# Changing a nanobody against UPF0250 protein PP_4802

The target was UPF0250 protein PP_4802.

Target sequence: MSEPDVKSHKIEFPCDDYPIKVIGDTVVGFKDMVIEVLSKHAKVDLSTLAERQSKEGKYTTVQLHIVAESENQLHDINSALRATGIVKMVL

Starting nanobody, numbered sequentially along the chain: EVQLVESGGGLVQAGESLRLSCAASGSISSFLYMGWYRQPPGKQREGVAAIGSSGLIGYAESVKGRFAISKANAKNTVYLQMNSLRPEDTAVYYCKVILGSTEYWGQGTQVTVSS

Predicted structure:
Amino acid sequence: MSEPDVKSHKIEFPCDDYPIKVIGDTVVGFKDMVIEVLSKHAKVDLSTLAERQSKEGKYTTVQLHIVAESENQLHDINSALRATGIVKMVL
Amino acid sequence: EVQLVESGGGLVQAGESLRLSCAASGSISSFLYMGWYRQPPGKQREGVAAIGSSGLIGYAESVKGRFAISKANAKNTVYLQMNSLRPEDTAVYYCKVILGSTEYWGQGTQVTVSS
Repeated sequence: MSEPDVKSHKIEFPCDDYPIKVIGDTVVGFKDMVIEVLSKHAKVDLSTLAERQSKEGKYTTVQLHIVAESENQLHDINSALRATGIVKMVL
Repeated sequence: EVQLVESGGGLVQAGESLRLSCAASGSISSFLYMGWYRQPPGKQREGVAAIGSSGLIGYAESVKGRFAISKANAKNTVYLQMNSLRPEDTAVYYCKVILGSTEYWGQGTQVTVSS
């Protein structure tokens, strides 16, 4: 059985205000690529968008909230973000 | 080892267009990130546009709506279409790719936009 990924706590769906944090290499287009992936899979709340870089500028973090409809959707989002090649971690 | 060769630069008038090419020595479908950067005279290199392996695209704000990045996997080439060029777009343009954890850079091609 594959590792269930999981948040160790049960999430009730739909979750209208699911926080997602995406960390990756500081490259042109990082924020735009993250937002595009999220928007293809979920309704995003752009008013919650925050972006910051690490102290040395090597990594960028994008945070925003989405409407999460199911655990499969969150799994698909994680897979799509990692497939960009510039995402290191999804929280 | 990856080698990248940019071409298509030159001297043009403001308002005109150019298309830059970045030819790669390996299959570009293997690259996780392909991007264009530029270094204006006397300034630091800055990001222009990028395309990911899945085809997702991002742009610097200063070029949105004027520049378009694309790729042709069969030709192992990444393109930058630059429309409505302005003197401020004058720079050496560099191609960058990421394969695994390694960055590779091209030699650069000069773009000069006269008013």

Every structure and effect on binding described here was computed, not measured.

## Round 1: L32I

The binder with L32I was predicted to outbind the starting design. With leucine at this CDR1 position, the nanobody could not be placed reliably on the target. With isoleucine it took a defined position, its Ile32 resting against target Gly85.

Isoleucine branches closer to the backbone than leucine, which may have suited the shallow surface of a loop glycine, although there were no earlier contacts to compare. L32I was carried forward.

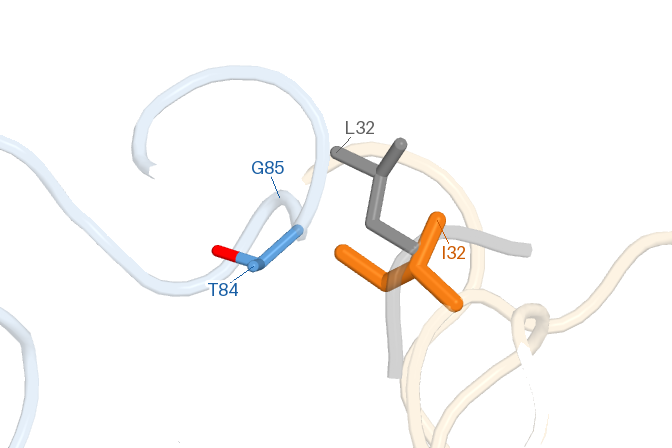
L32I near target Thr84 and Gly85, with the old side chain gray, the new one orange and target residues blue. Here and below, any dashes link polar atoms that lie close in one sampled model; some don't hold up in repeat predictions, and the text doesn't count them.

## Round 2: L56F

Our model estimated that L56F diminished binding relative to the best design so far. Binder Leu56, in CDR2, had lain against Met33 and Glu36 on a target helix, and with phenylalanine the placement became uncertain. The rigid ring may have fitted poorly among these particular binder neighbours. Leucine stayed.

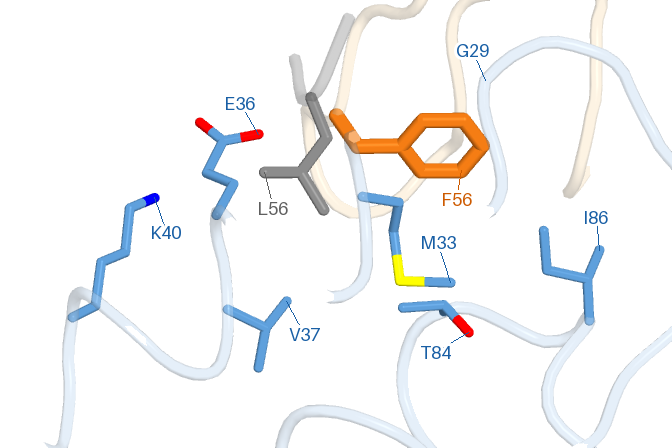
L56F beside target Met33, Glu36 and Val37.

## Round 3: L56N

L56N was predicted to be highly detrimental to binding, relative to the best design so far, and was dropped. No dependable complex emerged. Asparagine is shorter and more polar than leucine, so it probably could not reproduce the contact with target Met33 and Glu36.

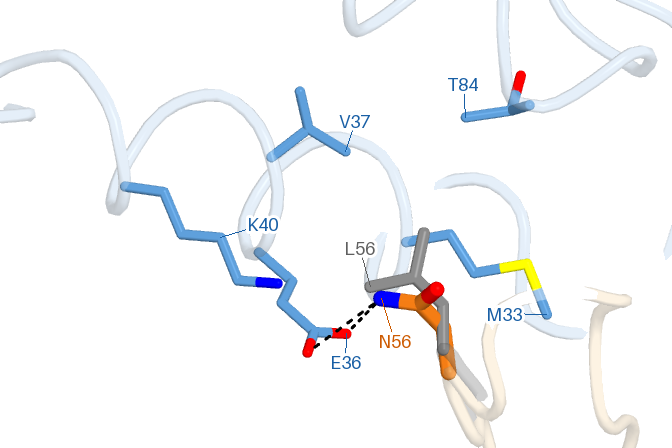
L56N with target Met33, Glu36 and Lys40.

## Round 4: G58D

G58D was expected to leave the binder far less able to bind, and was not kept. Binder Gly58, in CDR2, had only grazed target Gly29, Asp32 and Met33. Aspartate left the binding position unresolved, perhaps because it brought a negative charge near target Asp32.

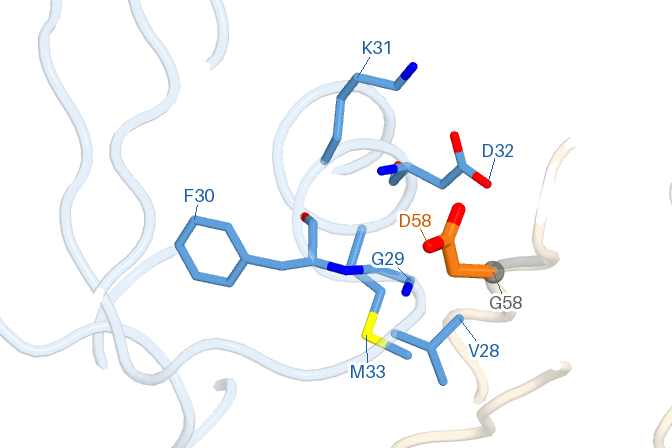
G58D laid onto the earlier design's pose, near target Gly29, Asp32 and Met33.

## Round 5: L56I

Predicted affinity went sharply down with L56I, so leucine was retained. Isoleucine is just as large and similarly hydrophobic, yet no reliable fit against target Met33 and Glu36 remained. Side-chain shape therefore seemed to matter here: the same swap that had helped at binder position 32 hurt at 56.

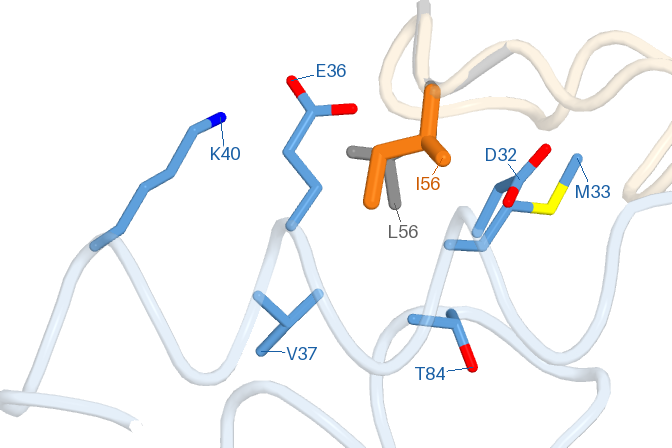
L56I overlaid on the earlier pose, with target Met33 and Glu36.

## Round 6: I32N+L56V+G58K

In sum, I32N+L56V+G58K was a large predicted setback, and all three changes were discarded. They altered the binder residues facing target Gly85, the Met33–Glu36 patch and the area around Asp32, and no clear binding arrangement survived. Lysine might in principle have paired with target Asp32, but its effect could not be separated from the loss of binder Ile32 and Leu56.

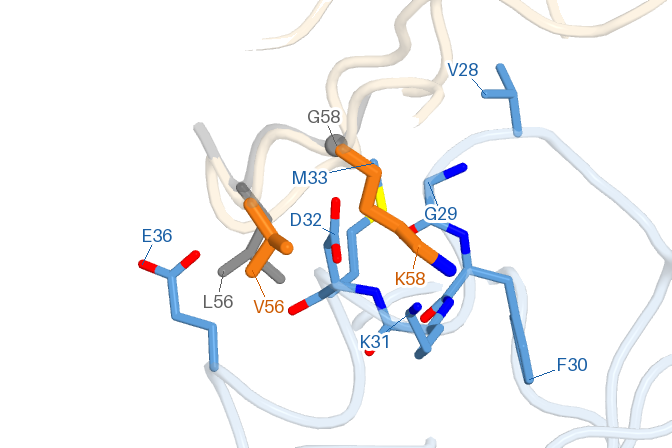
L56V and G58K laid onto the earlier pose, near target Asp32, Met33 and Glu36.

## Round 7: A50M

The binder with A50M was predicted to fall far short of the best design so far. Binder Ala50, in CDR2, had set its methyl group against Val28 in a target loop. Methionine gave no trustworthy placement, possibly because its longer side chain crowded that loop. Alanine stayed.

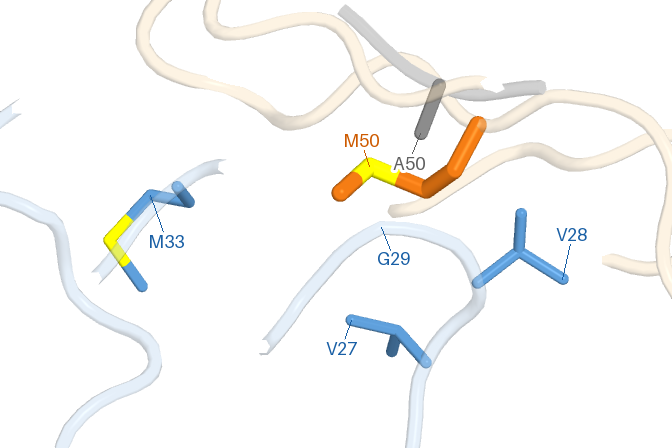
A50M beside target Val27, Val28 and Gly29.

## Round 8: I32G+Y33D+Y59R

Our model estimated that I32G+Y33D+Y59R greatly diminished binding, and the set was dropped. In CDR1, binder Ile32 had covered target Gly85, while binder Tyr33 had contacted target Val27, Met33 and Ile86 and hydrogen-bonded to the Val28 backbone. In CDR2, binder Tyr59 had bonded through its own backbone to target Asp32.

The variant had no settled position. Stripping nonpolar surface from CDR1 was a plausible cause, but this round isolated none of the changes.

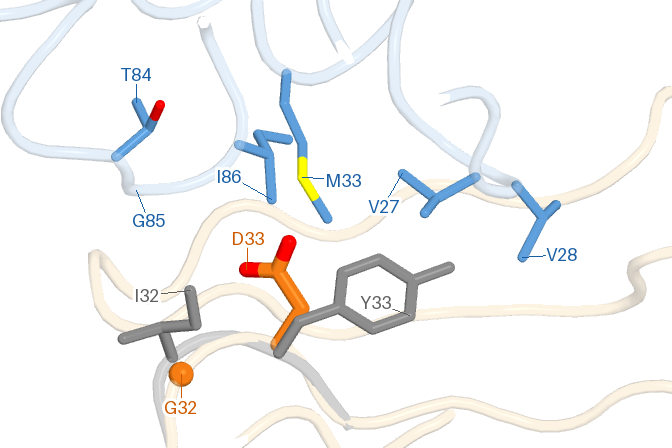
Y33D and I32G overlaid on the earlier pose, with target Val27, Met33, Gly85 and Ile86.

## Round 9: G58L

By prediction, G58L was likely to be very detrimental relative to the best design so far. Glycine's light contact with target Gly29, Asp32 and Met33 gave way to an uncertain complex. Leucine is uncharged, so charge repulsion could not explain this; its branched shape may have been hard to accommodate in the existing arrangement. Glycine stayed.

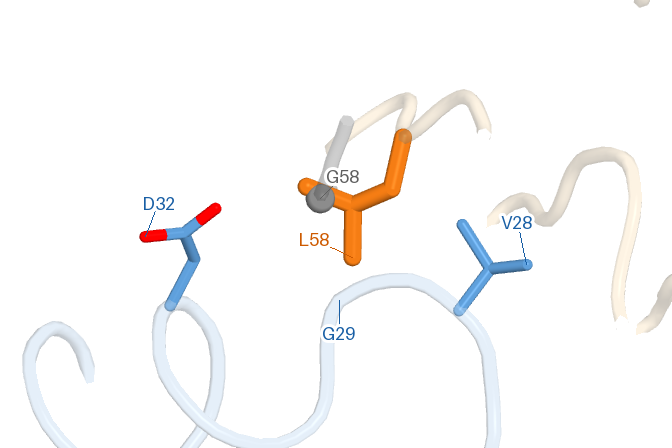
G58L near target Val28, Gly29 and Asp32.

## Round 10: Y33R

The Y33R variant was expected to be much less able to bind, and was set aside. It could not be positioned with any certainty. Arginine can donate hydrogen bonds, but its flexible, charged side chain was probably a poor substitute for a ring among the nonpolar target residues Val27, Met33 and Ile86.

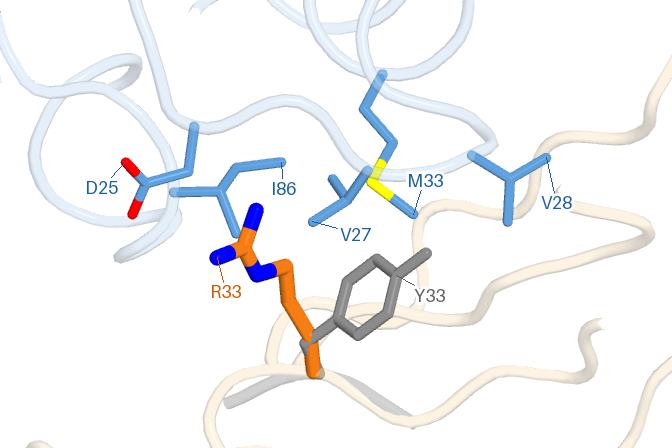
Y33R laid onto the earlier pose, among target Val27, Val28, Met33 and Ile86.

## Round 11: L56R

With L56R, computed affinity dropped steeply, and the change was rejected. A salt bridge to target Glu36 was conceivable, but no well-defined complex appeared. Leucine's nonpolar fit against target Met33 and Glu36 may have been worth more than a complementary charge.

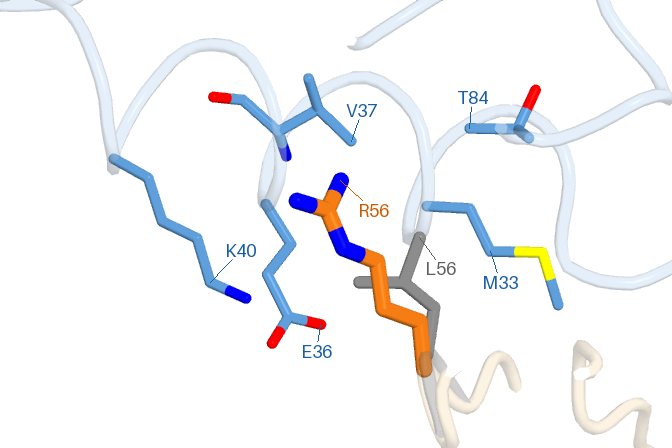
L56R overlaid on the earlier pose, near target Met33, Glu36 and Lys40.

## Round 12: G58N

G58N amounted to a large setback in predicted binding and was not kept. Like aspartate and leucine, asparagine left the binder without a reliable placement. This suggested that, in the existing arrangement, a side chain was hard to add beside target Gly29, Asp32 and Met33, or that glycine's backbone flexibility mattered.

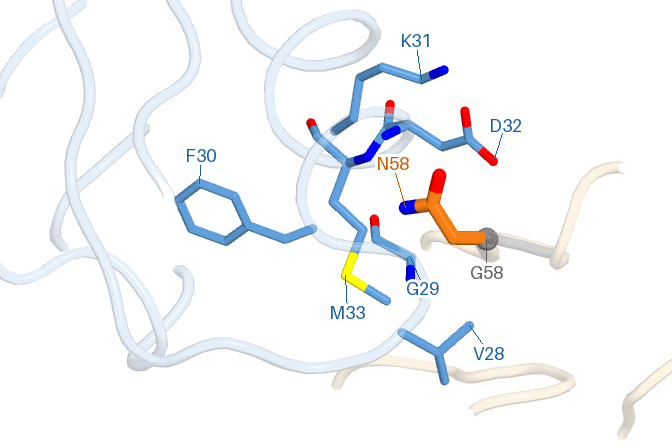
G58N laid onto the earlier pose, with target Gly29, Asp32 and Met33.

## Round 13: G52F+L56F+G58Y

The binder with G52F+L56F+G58Y was predicted to outbind the best design so far by a wide margin, and all three CDR2 changes were carried forward. Binder Gly52 had merely brushed target Met33, whereas Phe52 lay against target Val27, Gly29, Met33 and Ile86. Binder Phe56 kept leucine's partners, target Met33 and Glu36, and added Asp32. Binder Tyr58 replaced glycine's glancing contacts with packing against target Val28, Gly29 and Asp32.

The nanobody also shifted on the target. Its Ile32 reached target Ile86, and its Ser53 hydrogen-bonded to the backbone of target Thr84. In exchange, binder Tyr33 left target Met33, binder Ala50 left target Val28, and binder Tyr59 lost its backbone bond to target Asp32.

L56F alone had been unfavorable, as had every single change at binder position 58. The shift may have made room for rings that together covered the target's loop and helix more fully. Neither G52F nor G58Y was tried alone, so the credit belonged to the combination.

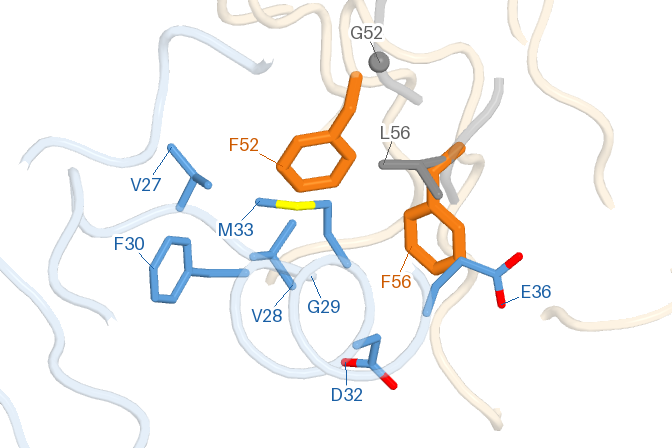
L56F and G52F with target Val27, Gly29, Asp32, Met33 and Glu36.

## Round 14: S54N

Our model estimated that S54N boosted binding further, and it was carried forward. Binder Ser54, in CDR2, had made no consistent contact, whereas Asn54 rested against Thr84 at the end of a target helix. Binder Phe52 also gained contact with target Phe30. The longer polar side chain probably bridged a gap that serine could not.

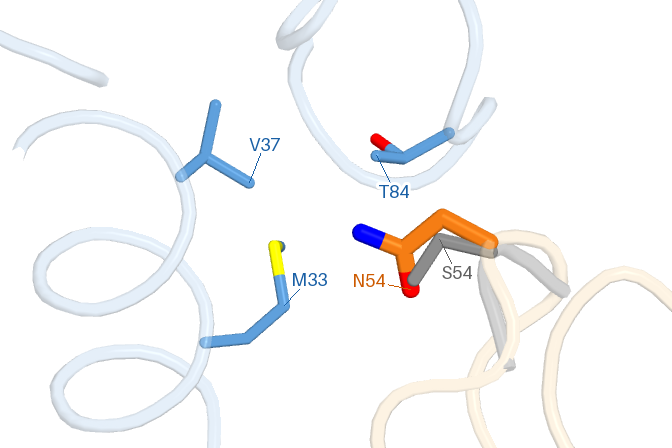
S54N near target Met33, Val37 and Thr84.

## Round 15: I32Y

I32Y was predicted to be roughly neutral for binding, relative to the best design so far. Tyrosine met target Gly85 and Ile86 just as isoleucine had, so the larger ring appeared to find nothing more to cover. Binder Ile98 gained a contact with target Ile86, without evident benefit. Isoleucine stayed at position 32.

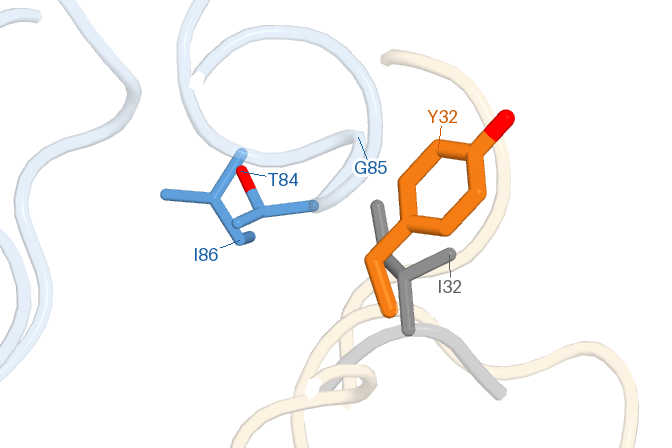
I32Y beside target Thr84, Gly85 and Ile86.

## Round 16: I32V

I32V was expected to leave the binder about as able to bind as before, and was not adopted. Valine still reached target Gly85 and Ile86, suggesting that a smaller branched side chain sufficed. Target Ile86 gained contact with binder Ile98 and lost it with binder Phe52, effects that may have offset each other.

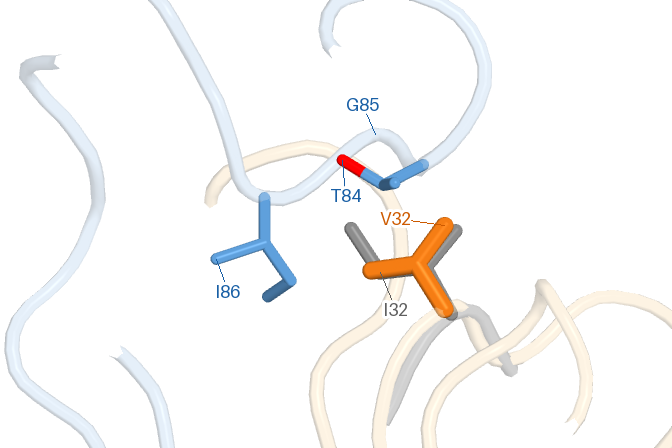
I32V beside target Thr84, Gly85 and Ile86.

## The final design

The best design overall carried L32I+G52F+S54N+L56F+G58Y. It was predicted to bind far better than the start, with a confidently modelled interface.

Final sequence: EVQLVESGGGLVQAGESLRLSCAASGSISSFIYMGWYRQPPGKQREGVAAIFSNGFIYYAESVKGRFAISKANAKNTVYLQMNSLRPEDTAVYYCKVILGSTEYWGQGTQVTVSS

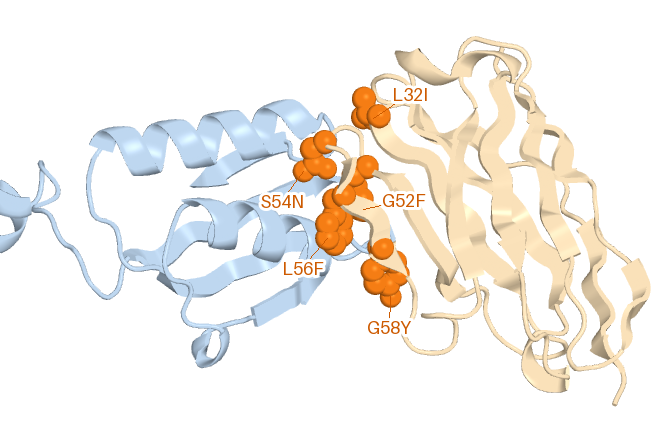
The whole final complex, with the target pale blue, the binder pale orange and side chains that differ from the start as orange spheres.

## What this target wants from a binder

The predictions favored aromatic side chains at binder positions 52, 56 and 58, introduced together. They covered the target's loop and helix between Val27 and Glu36, with Phe52 also reaching target Ile86. Binder position 33 favored tyrosine, which combined nonpolar packing with a hydrogen bond to the target's Val28 backbone. At binder position 32, facing target Gly85 and Ile86, isoleucine, valine and tyrosine served about equally in the final setting, while position 54 favored asparagine over serine against target Thr84.

The other hydrogen bonds also went to the target's backbone: from binder Ser53 to Thr84, from framework Tyr37 to Val28, and from CDR3 Lys96 to Thr26. Those binder residues were never varied, so their importance was untested.

The predictions argued against arginine at binder position 33, methionine at 50, and every lone change tried at 56 or 58, whether charged, polar or hydrophobic. All of those results preceded the shift in binding position, and L56F showed that a change disfavored alone could still belong to a favored combination.